# Tuning an antibody Fv against the acetolactate synthase small subunit

The target, the acetolactate synthase small subunit from Anaeromyxobacter: MVEKIEQLPSGNIHTLSLLVENKPAVLQRIAGLFARRGYNIESLAVGPTERPEYSRMTVVVRLTQRPVEQAIRQLQKLIPVIEVKELSPNDKIERELVLIKIKTPEKNHAELRAIADTYEAQIVDVSPDALMIEATGTAAKLDALEERLAVFGITELCRSGAIALERGFKTLAPPHLKEG

The starting antibody Fv: VH: EVQLQESGPSLVKPSQTLSLTCSVTGDSITSHSWSWIRKFPGNKLEYMGYISLSGGTYYHPSLKSRISITRDTSKNQYYLQLNSVTTEDTATYYCARSPLEYWGQGTSVTVSS VL: DIVLTQSPATLSVTPGDSVSLSCRASQSVDDELHWYQQKSHESPRLLIKYAKKLLSGIPSRFSGSGSGTDFTLSINSVETEDFGMYFCQQDDLLPFTFGGGTKLEIK

Here is the predicted structure of the unmutated complex.
């Protein structure tokens, strides 16, 4: 082997999917674990699932000094954490929502509508001096949209954090609900 | 069942590049992190690095300028490349799945003129 | 780097003796400490993970204890197949490190 195989992108960013009990203080326990272990949270999203007793968290972490396997094991030790899985980039669907407020004169509204259409984004609020644009997609799509809109003066921006599910028929579910 | 098998040369000359292959069966290499470890004469073990399921890598700081770990997901293989070897790189090299429960048999590599 | 110091370096025993092998970490590794056996010409074999958890297929005469910085691998009634090298390994912080080993040999 004379030539190096082309390096894959750096992977110190990890996407974790958690199934947790829908109970008070679960987020506090998870955040406390991350703080004690020095796990850097890049984003966190939590919400309901198809079953009301459970919530799903999508946590994107940056790990430089500790292995991701440690993070998974430590999360699994928490009683309210039912399941934890790292989602491989090739085996997930990942989406995020952004709201972008732009202060701009009405003469620019037609151009902003054209940009929104290109990115399949929606204008969700209009005033004489401002527009608000909603978009969903991958982080790369949303980053590109933000870059394109920056020249118009973004005054306020809010990203939800990514949510993700594994591709295919596999589910992240309690053991007694998985079909063999 | 997960099985790992190292392959590569048993003799490498100083200043050359050591290249090893780990072939994995019974598991997909995109499902776990995969490590390289070496054992020196005198029974000292050194953790060299890993490639994660996402393709990111970690390398031991003492090796960082010389080491590369890569993978080929279509062949279910991952690789060690160690540049500019010296006689101090003479060791038995192991591949292993993280956490280090499953190990290959090891391959002995001698660096000599 | 976390240094794992194993003692004794060599332990000479008669089959049937009970023994304890020590591993001390230079800083806390919580329970992220694992024990391996390596016999001549073989790859390491994981015996105990996370300080105390015995792997399936490992004889019950093996046990692990400790947390933080001080860990012990115990063998109750050593058998002839138990002779060889024993290593501890931590995976709490990168780089992962191994102890220098304890050689268990027949007296």
């Amino acid at each position: 082997m004379v030539e190096k195989i082309e390096q894959l992108p750096s992977g110190n960013i990890h996407t974790l999917s958690l199934l947790v009990e829908n109970k008070p203080a679960v987020l506090q326990r998870i955040a406390g674990l991350f703080a004690r272990r020095g796990y850097n949270i890049e984003s966190l999203a939590v919400g309901p699932t198809e079953r009301p007793e459970y919530s799903r968290m999508t946590v994107v972490v940056r790990l430089t000094q500790r292995p991701v396997e440690q993070a998974i094991r430590q999360l699994q030790k928490l009683i309210p954490v039912i399941e934890v899985k790292e989602l491989s980039p090739n085996d997930k669907i990942e989406r995020e929502l952004v709201l972008i407020k732009i202060k701009t004169p009405e003469k620019n509204h037609a151009e902003l509508r054209a940009i929104a259409d290109t990115y399949e984004a929606q204008i969700v609020d209009v005033s004489p001096d401002a527009l608000m644009i909603e978009a969903t997609g991958t982080a790369a799509k949303l980053d590109a949209l933000e870059e394109r809109l920056a020249v118009f003066g973004i005054t306020e921006l809010c990203r939800s954090g990514a949510i993700a599910l594994e591709r295919g028929f596999k589910t992240l579910a309690p053991p007694h609900l998985k079909e063999g | 069942e997960v099985q790992l098998q190292e392959s590569g040369p048993s003799l490498v000359k100083p200043s050359q590049t050591l290249s090893l292959t780990c072939s994995v069966t019974g598991d997909s290499i995109t499902s776990h992190s995969w490590s390289w470890i070496r054992k020196f004469p005198g029974n000292k073990l050194e953790y060299m690095g890993y490639i994660s399921l996402s393709g990111g890598t970690y390398y031991h700081p003492s090796l960082k300028s010389r080491i590369s770990i890569t993978r080929d997901t279509s062949k279910n293989q991952y690789y060690l490349q160690l540049n500019s070897v010296t006689t101090e790189d003479t060791a038995t090299y192991y591949c292993a799945r993280s956490p280090l429960e499953y190990w290959g048999q090891g391959t002995s590599v001698t660096v000599s003129s | 780097d976390i240094v794992l110091t194993q003692s004794p370096a060599t332990l000479s025993v008669t089959p049937g003796d009970s023994v304890s092998l020590s591993c001390r970490a230079s800083q806390s590794v919580d329970d992220e400490l694992h024990w391996y056996q390596q016999k001549s010409h073989e790859s390491p074999r994981l015996l105990i993970k996370y300080a105390k958890k015995l792997l399936s297929g490992i004889p019950s005469r093996f046990s692990g204890s400790g947390s933080g910085t001080d860990f012990t691998l115990s063998i109750n009634s050593v058998e002839t197949e138990d002779f060889g090298m024993y290593f501890c390994q931590q995976d709490d912080l990168l780089p992962f490190t191994f102890g220098g080993g304890t050689k268990l040999e027949i007296k």

The site combines target helix residues (Arg37, Glu69, Gln70, Arg73, Gln74, Lys77), a loop from Thr64 to Pro67, and a patch of strands and loops (Ser10, Gly11, Ile13, His14, Glu86, Ser88, Pro89).

Antibody residues are marked HC (heavy chain) or LC (light chain) and numbered sequentially along each chain; unmarked residues belong to the target. Each mutant is built on and compared with the template, the best design so far. All structures and effects on binding are computed predictions, not measurements.

## HC S98M

HC S98M is a predicted improvement on the template. In CDR-H3, the serine only grazes Glu69, whereas methionine packs against it. The longer, uncharged side chain probably fills space that serine leaves open. The change is kept.

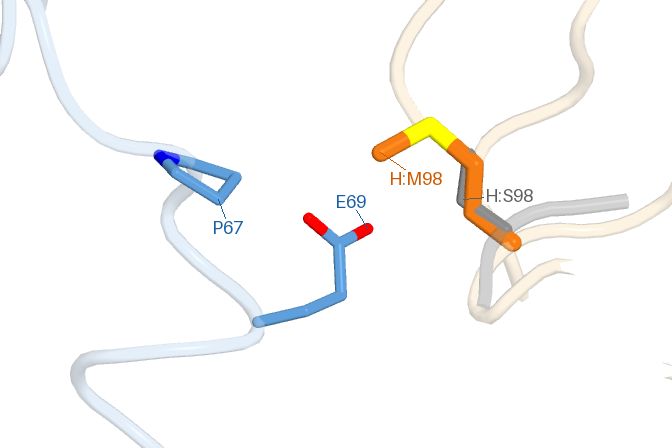
HC S98M near Pro67 and Glu69, with the old side chain gray, the new one orange and target residues blue. Throughout, dashed lines are the polar contacts of just the one model drawn; the description keeps to bonds found in a majority of the models.

## HC M98E

The model suggests that HC M98E greatly hinders recognition of the target. The mutant cannot be placed reliably, so its contacts are unknown, but a carboxylate where methionine meets Glu69 would probably be repelled. Methionine stays.

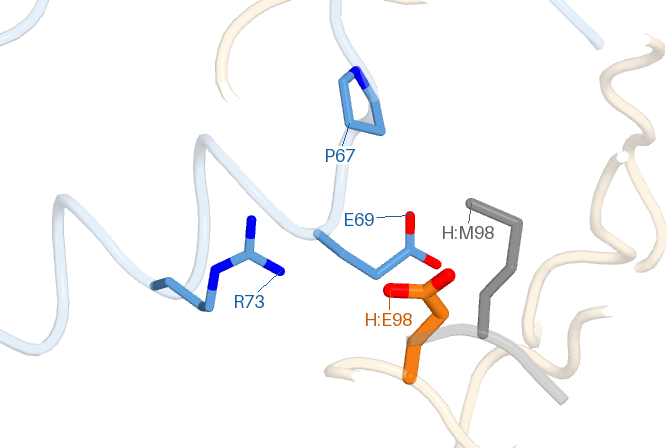
HC M98E with Pro67, Glu69 and Arg73.

## HC S54D

Once HC S54D is introduced, the predicted interaction weakens. The CDR-H2 serine rests against Pro89, and the aspartate mutant yields no dependable structure. A charge here may lose contact with water without finding a partner. The change is dropped.

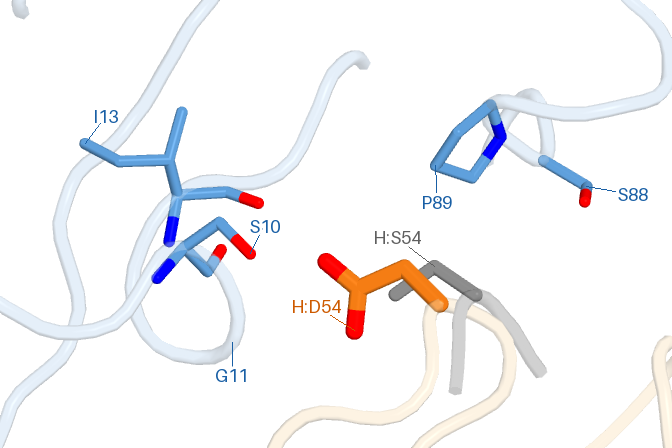
HC S54D with Gly11, Ile13 and Pro89.

## LC L93D

Judged against the template, LC L93D confers sharply diminished binding in the model. The CDR-L3 leucine lies against Gln65 and Arg66; the mutant's placement is uncertain. Although aspartate might seem a natural partner for arginine, this spot appears to need nonpolar packing along the target's side chains. Leucine stays.

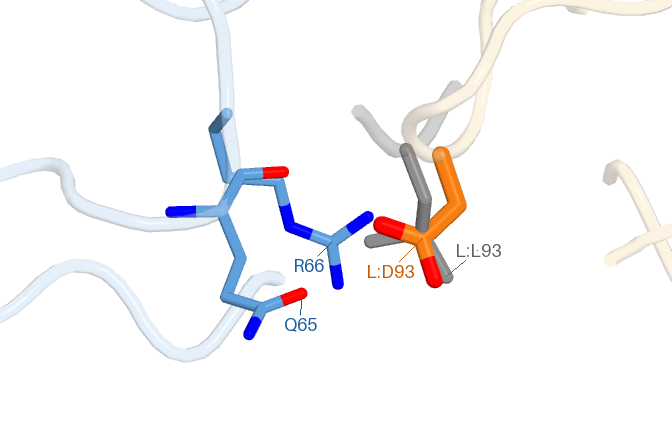
LC L93D beside Gln65 and Arg66.

## HC G56L

The predicted affinity of HC G56L comes out far behind the template's. This CDR-H2 glycine just brushes Gly11, and no reliable complex emerges with leucine. There may be no room for a large side chain, or the loop may need a backbone shape that favors glycine. The change is dropped.

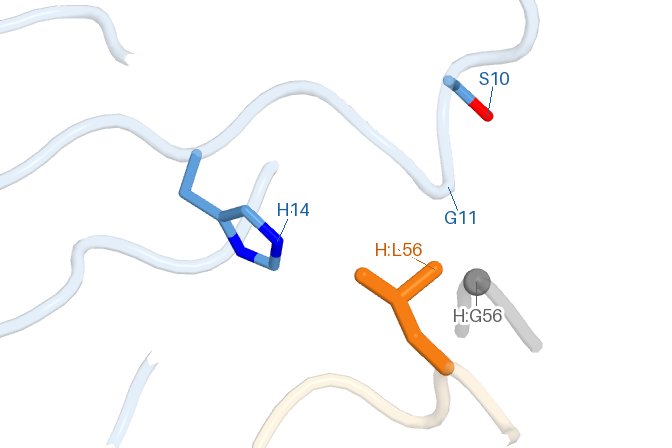
HC G56L with Ser10, Gly11 and His14.

## HC S54N

HC S54N is a computed improvement on the template. Asparagine preserves serine's packing against Pro89, adds packing against Gly11, and hydrogen-bonds to the backbone of Gly11 and Ile13. It resembles aspartate in size, but its neutral amide can donate hydrogen bonds, which may explain their opposite outcomes. It joins HC S98M in the template.

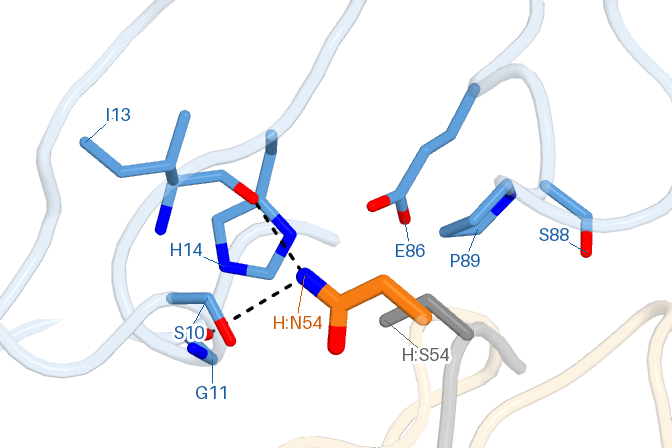
HC S54N with Gly11, Ile13, His14 and Pro89.

## LC D92S

The model suggests that LC D92S enhances recognition. The CDR-L3 aspartate forms salt bridges with Arg37 and Arg66 and hydrogen-bonds to Gln70; serine retains only the backbone bond to Gln70.

Elsewhere, LC Glu32 trades its Arg73 salt bridge for packing and a hydrogen bond with Gln70, and HC Asn54 gains a hydrogen bond to His14. Salt bridges must repay the cost of stripping water from their charges, so these adjustments may outweigh the losses. The change is kept.

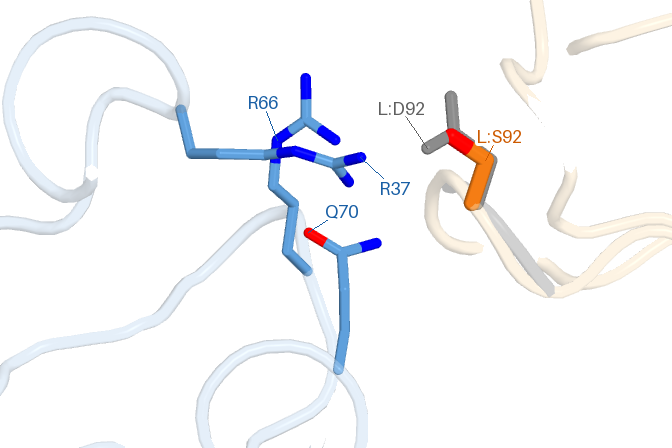
LC D92S with Arg37, Arg66 and Gln70.

## HC N54S

With the reversion HC N54S, the modelled interaction weakens. Serine still meets Pro89 but loses asparagine's hydrogen bonds to His14 and the Ile13 backbone, supporting the idea that the amide earns its place through such bonds. Asparagine stays.

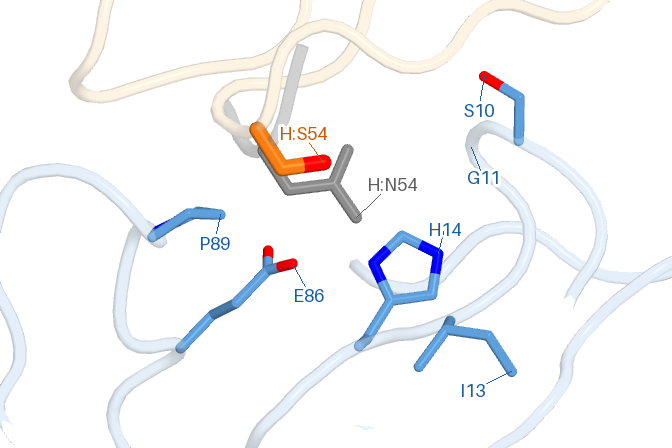
HC N54S with Ile13, His14 and Pro89.

## HC L53F

Against the template, HC L53F confers much poorer predicted binding. The CDR-H2 leucine packs against Glu86, while phenylalanine also reaches Leu87 and Ser88. LC Asp91 gains a hydrogen bond to Gln70 as LC Glu32 loses its own, and HC Asn54 loses its bonds to Ile13 and His14. The rigid ring seems to gain surface at its neighbor's expense. The change is dropped.

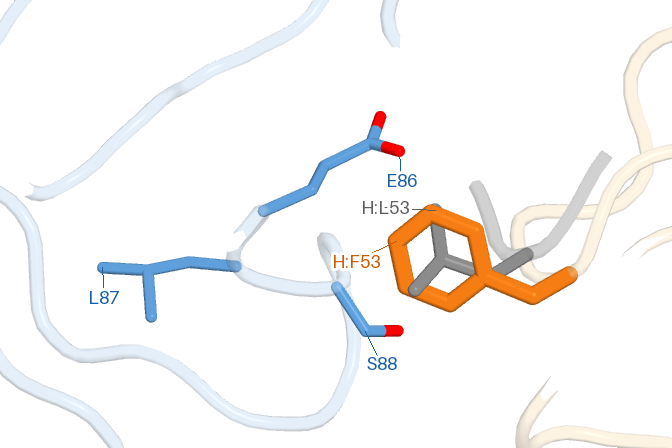
HC L53F with Glu86, Leu87 and Ser88.

## LC E32S

The computed affinity of LC E32S falls far behind the template's. At this stage the CDR-L1 glutamate forms a salt bridge with Arg37, hydrogen-bonds to Gln70 and Gln74, and packs against Gln70. The mutant has no trustworthy structure, but serine lacks the charge and probably the reach to serve these partners. Glutamate stays.

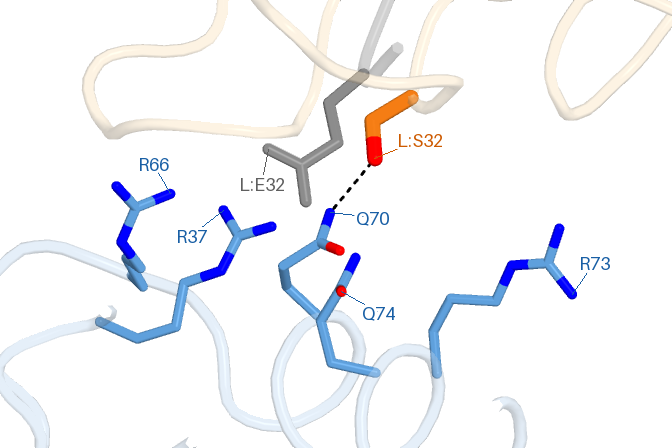
LC E32S with Arg37, Gln70 and Gln74.

## LC S92Q

LC S92Q is a predicted regression from the template. Glutamine keeps the backbone bond to Gln70 and adds a hydrogen bond to Arg37, but LC Glu32 leaves Gln70 and pairs again with Arg73, as it does with aspartate here. A small side chain may allow LC Glu32 a better position. Serine stays.

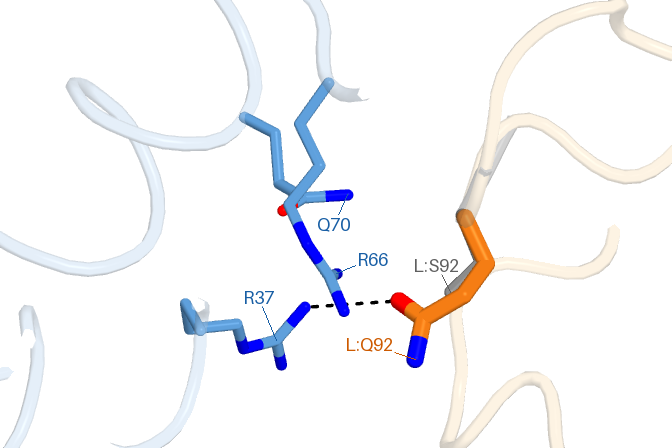
LC S92Q with Arg37, Arg66 and Gln70, the old binder laid onto the new pose.

## LC L93D on the current template

The model suggests that LC L93D again greatly hinders recognition. The leucine packs against Gln65 and Arg66, and its replacement leaves the complex unresolved. With LC Asp92 now gone, repulsion between adjacent aspartates cannot explain both results, making lost packing the likelier cause. Leucine stays.

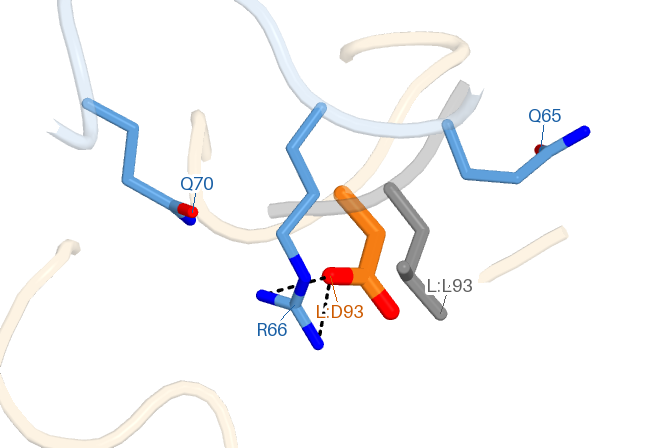
LC L93D with Gln65, Arg66 and Gln70.

## LC Y50Q

Once LC Y50Q is introduced, the predicted interaction weakens. Both residues pack against Arg73 from CDR-L2, but the arginine's salt bridges shift from LC Asp31 to LC Glu32 and LC Asp91. An aromatic ring probably supports arginine better than a flexible amide does. Tyrosine stays.

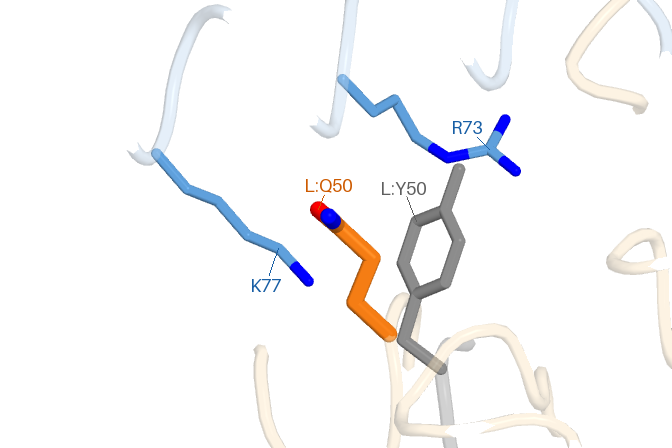
LC Y50Q with Arg73 and Lys77.

## LC S92A + LC L94Q

Judged against the template, LC S92A + LC L94Q confers diminished predicted binding. Both CDR-L3 positions keep their backbone hydrogen bonds, to Gln70 and Gln65 respectively. Glutamine retains leucine's packing against Gln65 but not Arg66, while LC Glu32 gives up Gln70 and Gln74 for Arg73. Neither change can be blamed alone, and both are dropped.

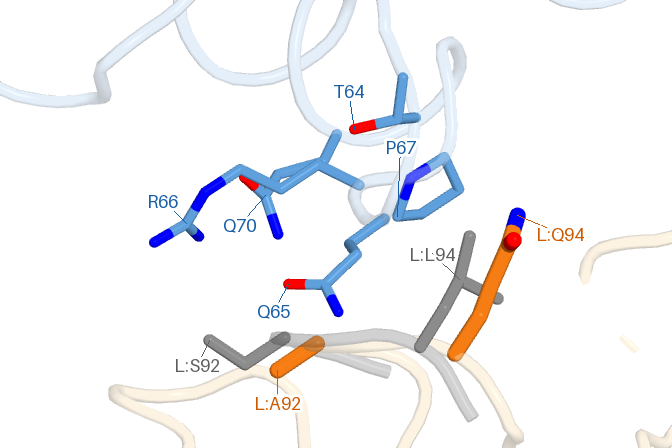
LC S92A + LC L94Q with Gln65, Arg66 and Gln70.

## HC L53M + HC M98Y

The predicted affinity of HC L53M + HC M98Y comes out ahead of the template's. HC Met53 packs against Ser88 as well as Glu86, and HC Tyr98 against Pro67 as well as Glu69. LC Glu32 loses its hydrogen bond to Gln70 but still packs there. Unlike phenylalanine, methionine leaves the HC Asn54 bonds intact, perhaps because it can flex. The separate contributions are unknown, and both changes are kept.

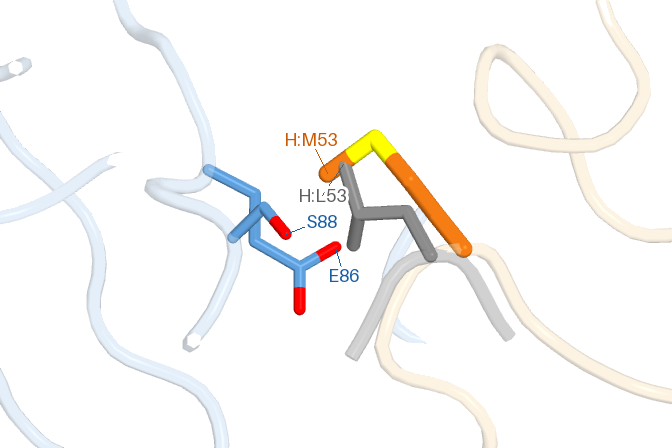
HC L53M with Glu86 and Ser88.

## The final design

The best design carries HC L53M + HC S54N + HC S98Y + LC D92S and is predicted to bind far better than the starting Fv.

Its sequence: VH: EVQLQESGPSLVKPSQTLSLTCSVTGDSITSHSWSWIRKFPGNKLEYMGYISMNGGTYYHPSLKSRISITRDTSKNQYYLQLNSVTTEDTATYYCARYPLEYWGQGTSVTVSS VL: DIVLTQSPATLSVTPGDSVSLSCRASQSVDDELHWYQQKSHESPRLLIKYAKKLLSGIPSRFSGSGSGTDFTLSINSVETEDFGMYFCQQDSLLPFTFGGGTKLEIK

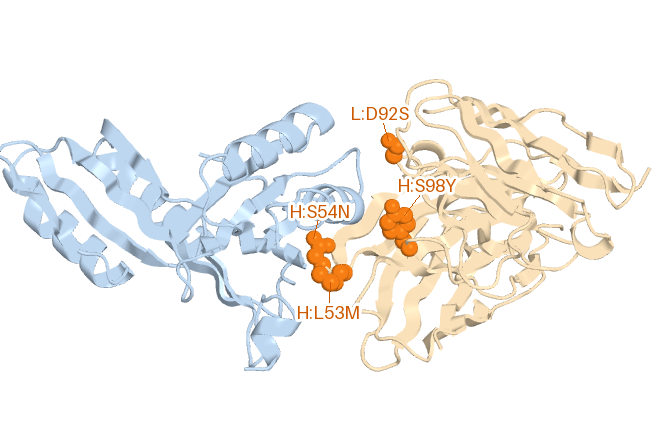
The final complex, with the target pale blue, the binder pale orange and side chains that differ from the start as orange spheres.

## What this target wants

In the heavy chain, the predictions favor a large, uncharged residue at HC 98 against Glu69, asparagine at HC 54 for hydrogen bonds around Ile13 and His14, a nonaromatic hydrophobic residue at HC 53, and glycine at HC 56.

In the light chain, they favor glutamate at LC 32 to reach Arg37, Gln70 and Gln74, tyrosine at LC 50 against Arg73, and a small serine at LC 92. Leucines at LC 93 and LC 94 cover Gln65 and Arg66, though the evidence for LC 94 comes only from a double mutant. Other contacts persist but are untested: HC Ser33 with Glu69, LC Asp30 with Arg37, LC Asp31 with Arg73 and Lys77, and LC Phe96 with Pro67.

The predictions disfavor acids at HC 54, HC 98 and LC 93, phenylalanine at HC 53, bulk at HC 56, and a short neutral residue at LC 32. Despite the site's many positive charges, they reward close packing and well-placed neutral hydrogen bonds over added negative charge.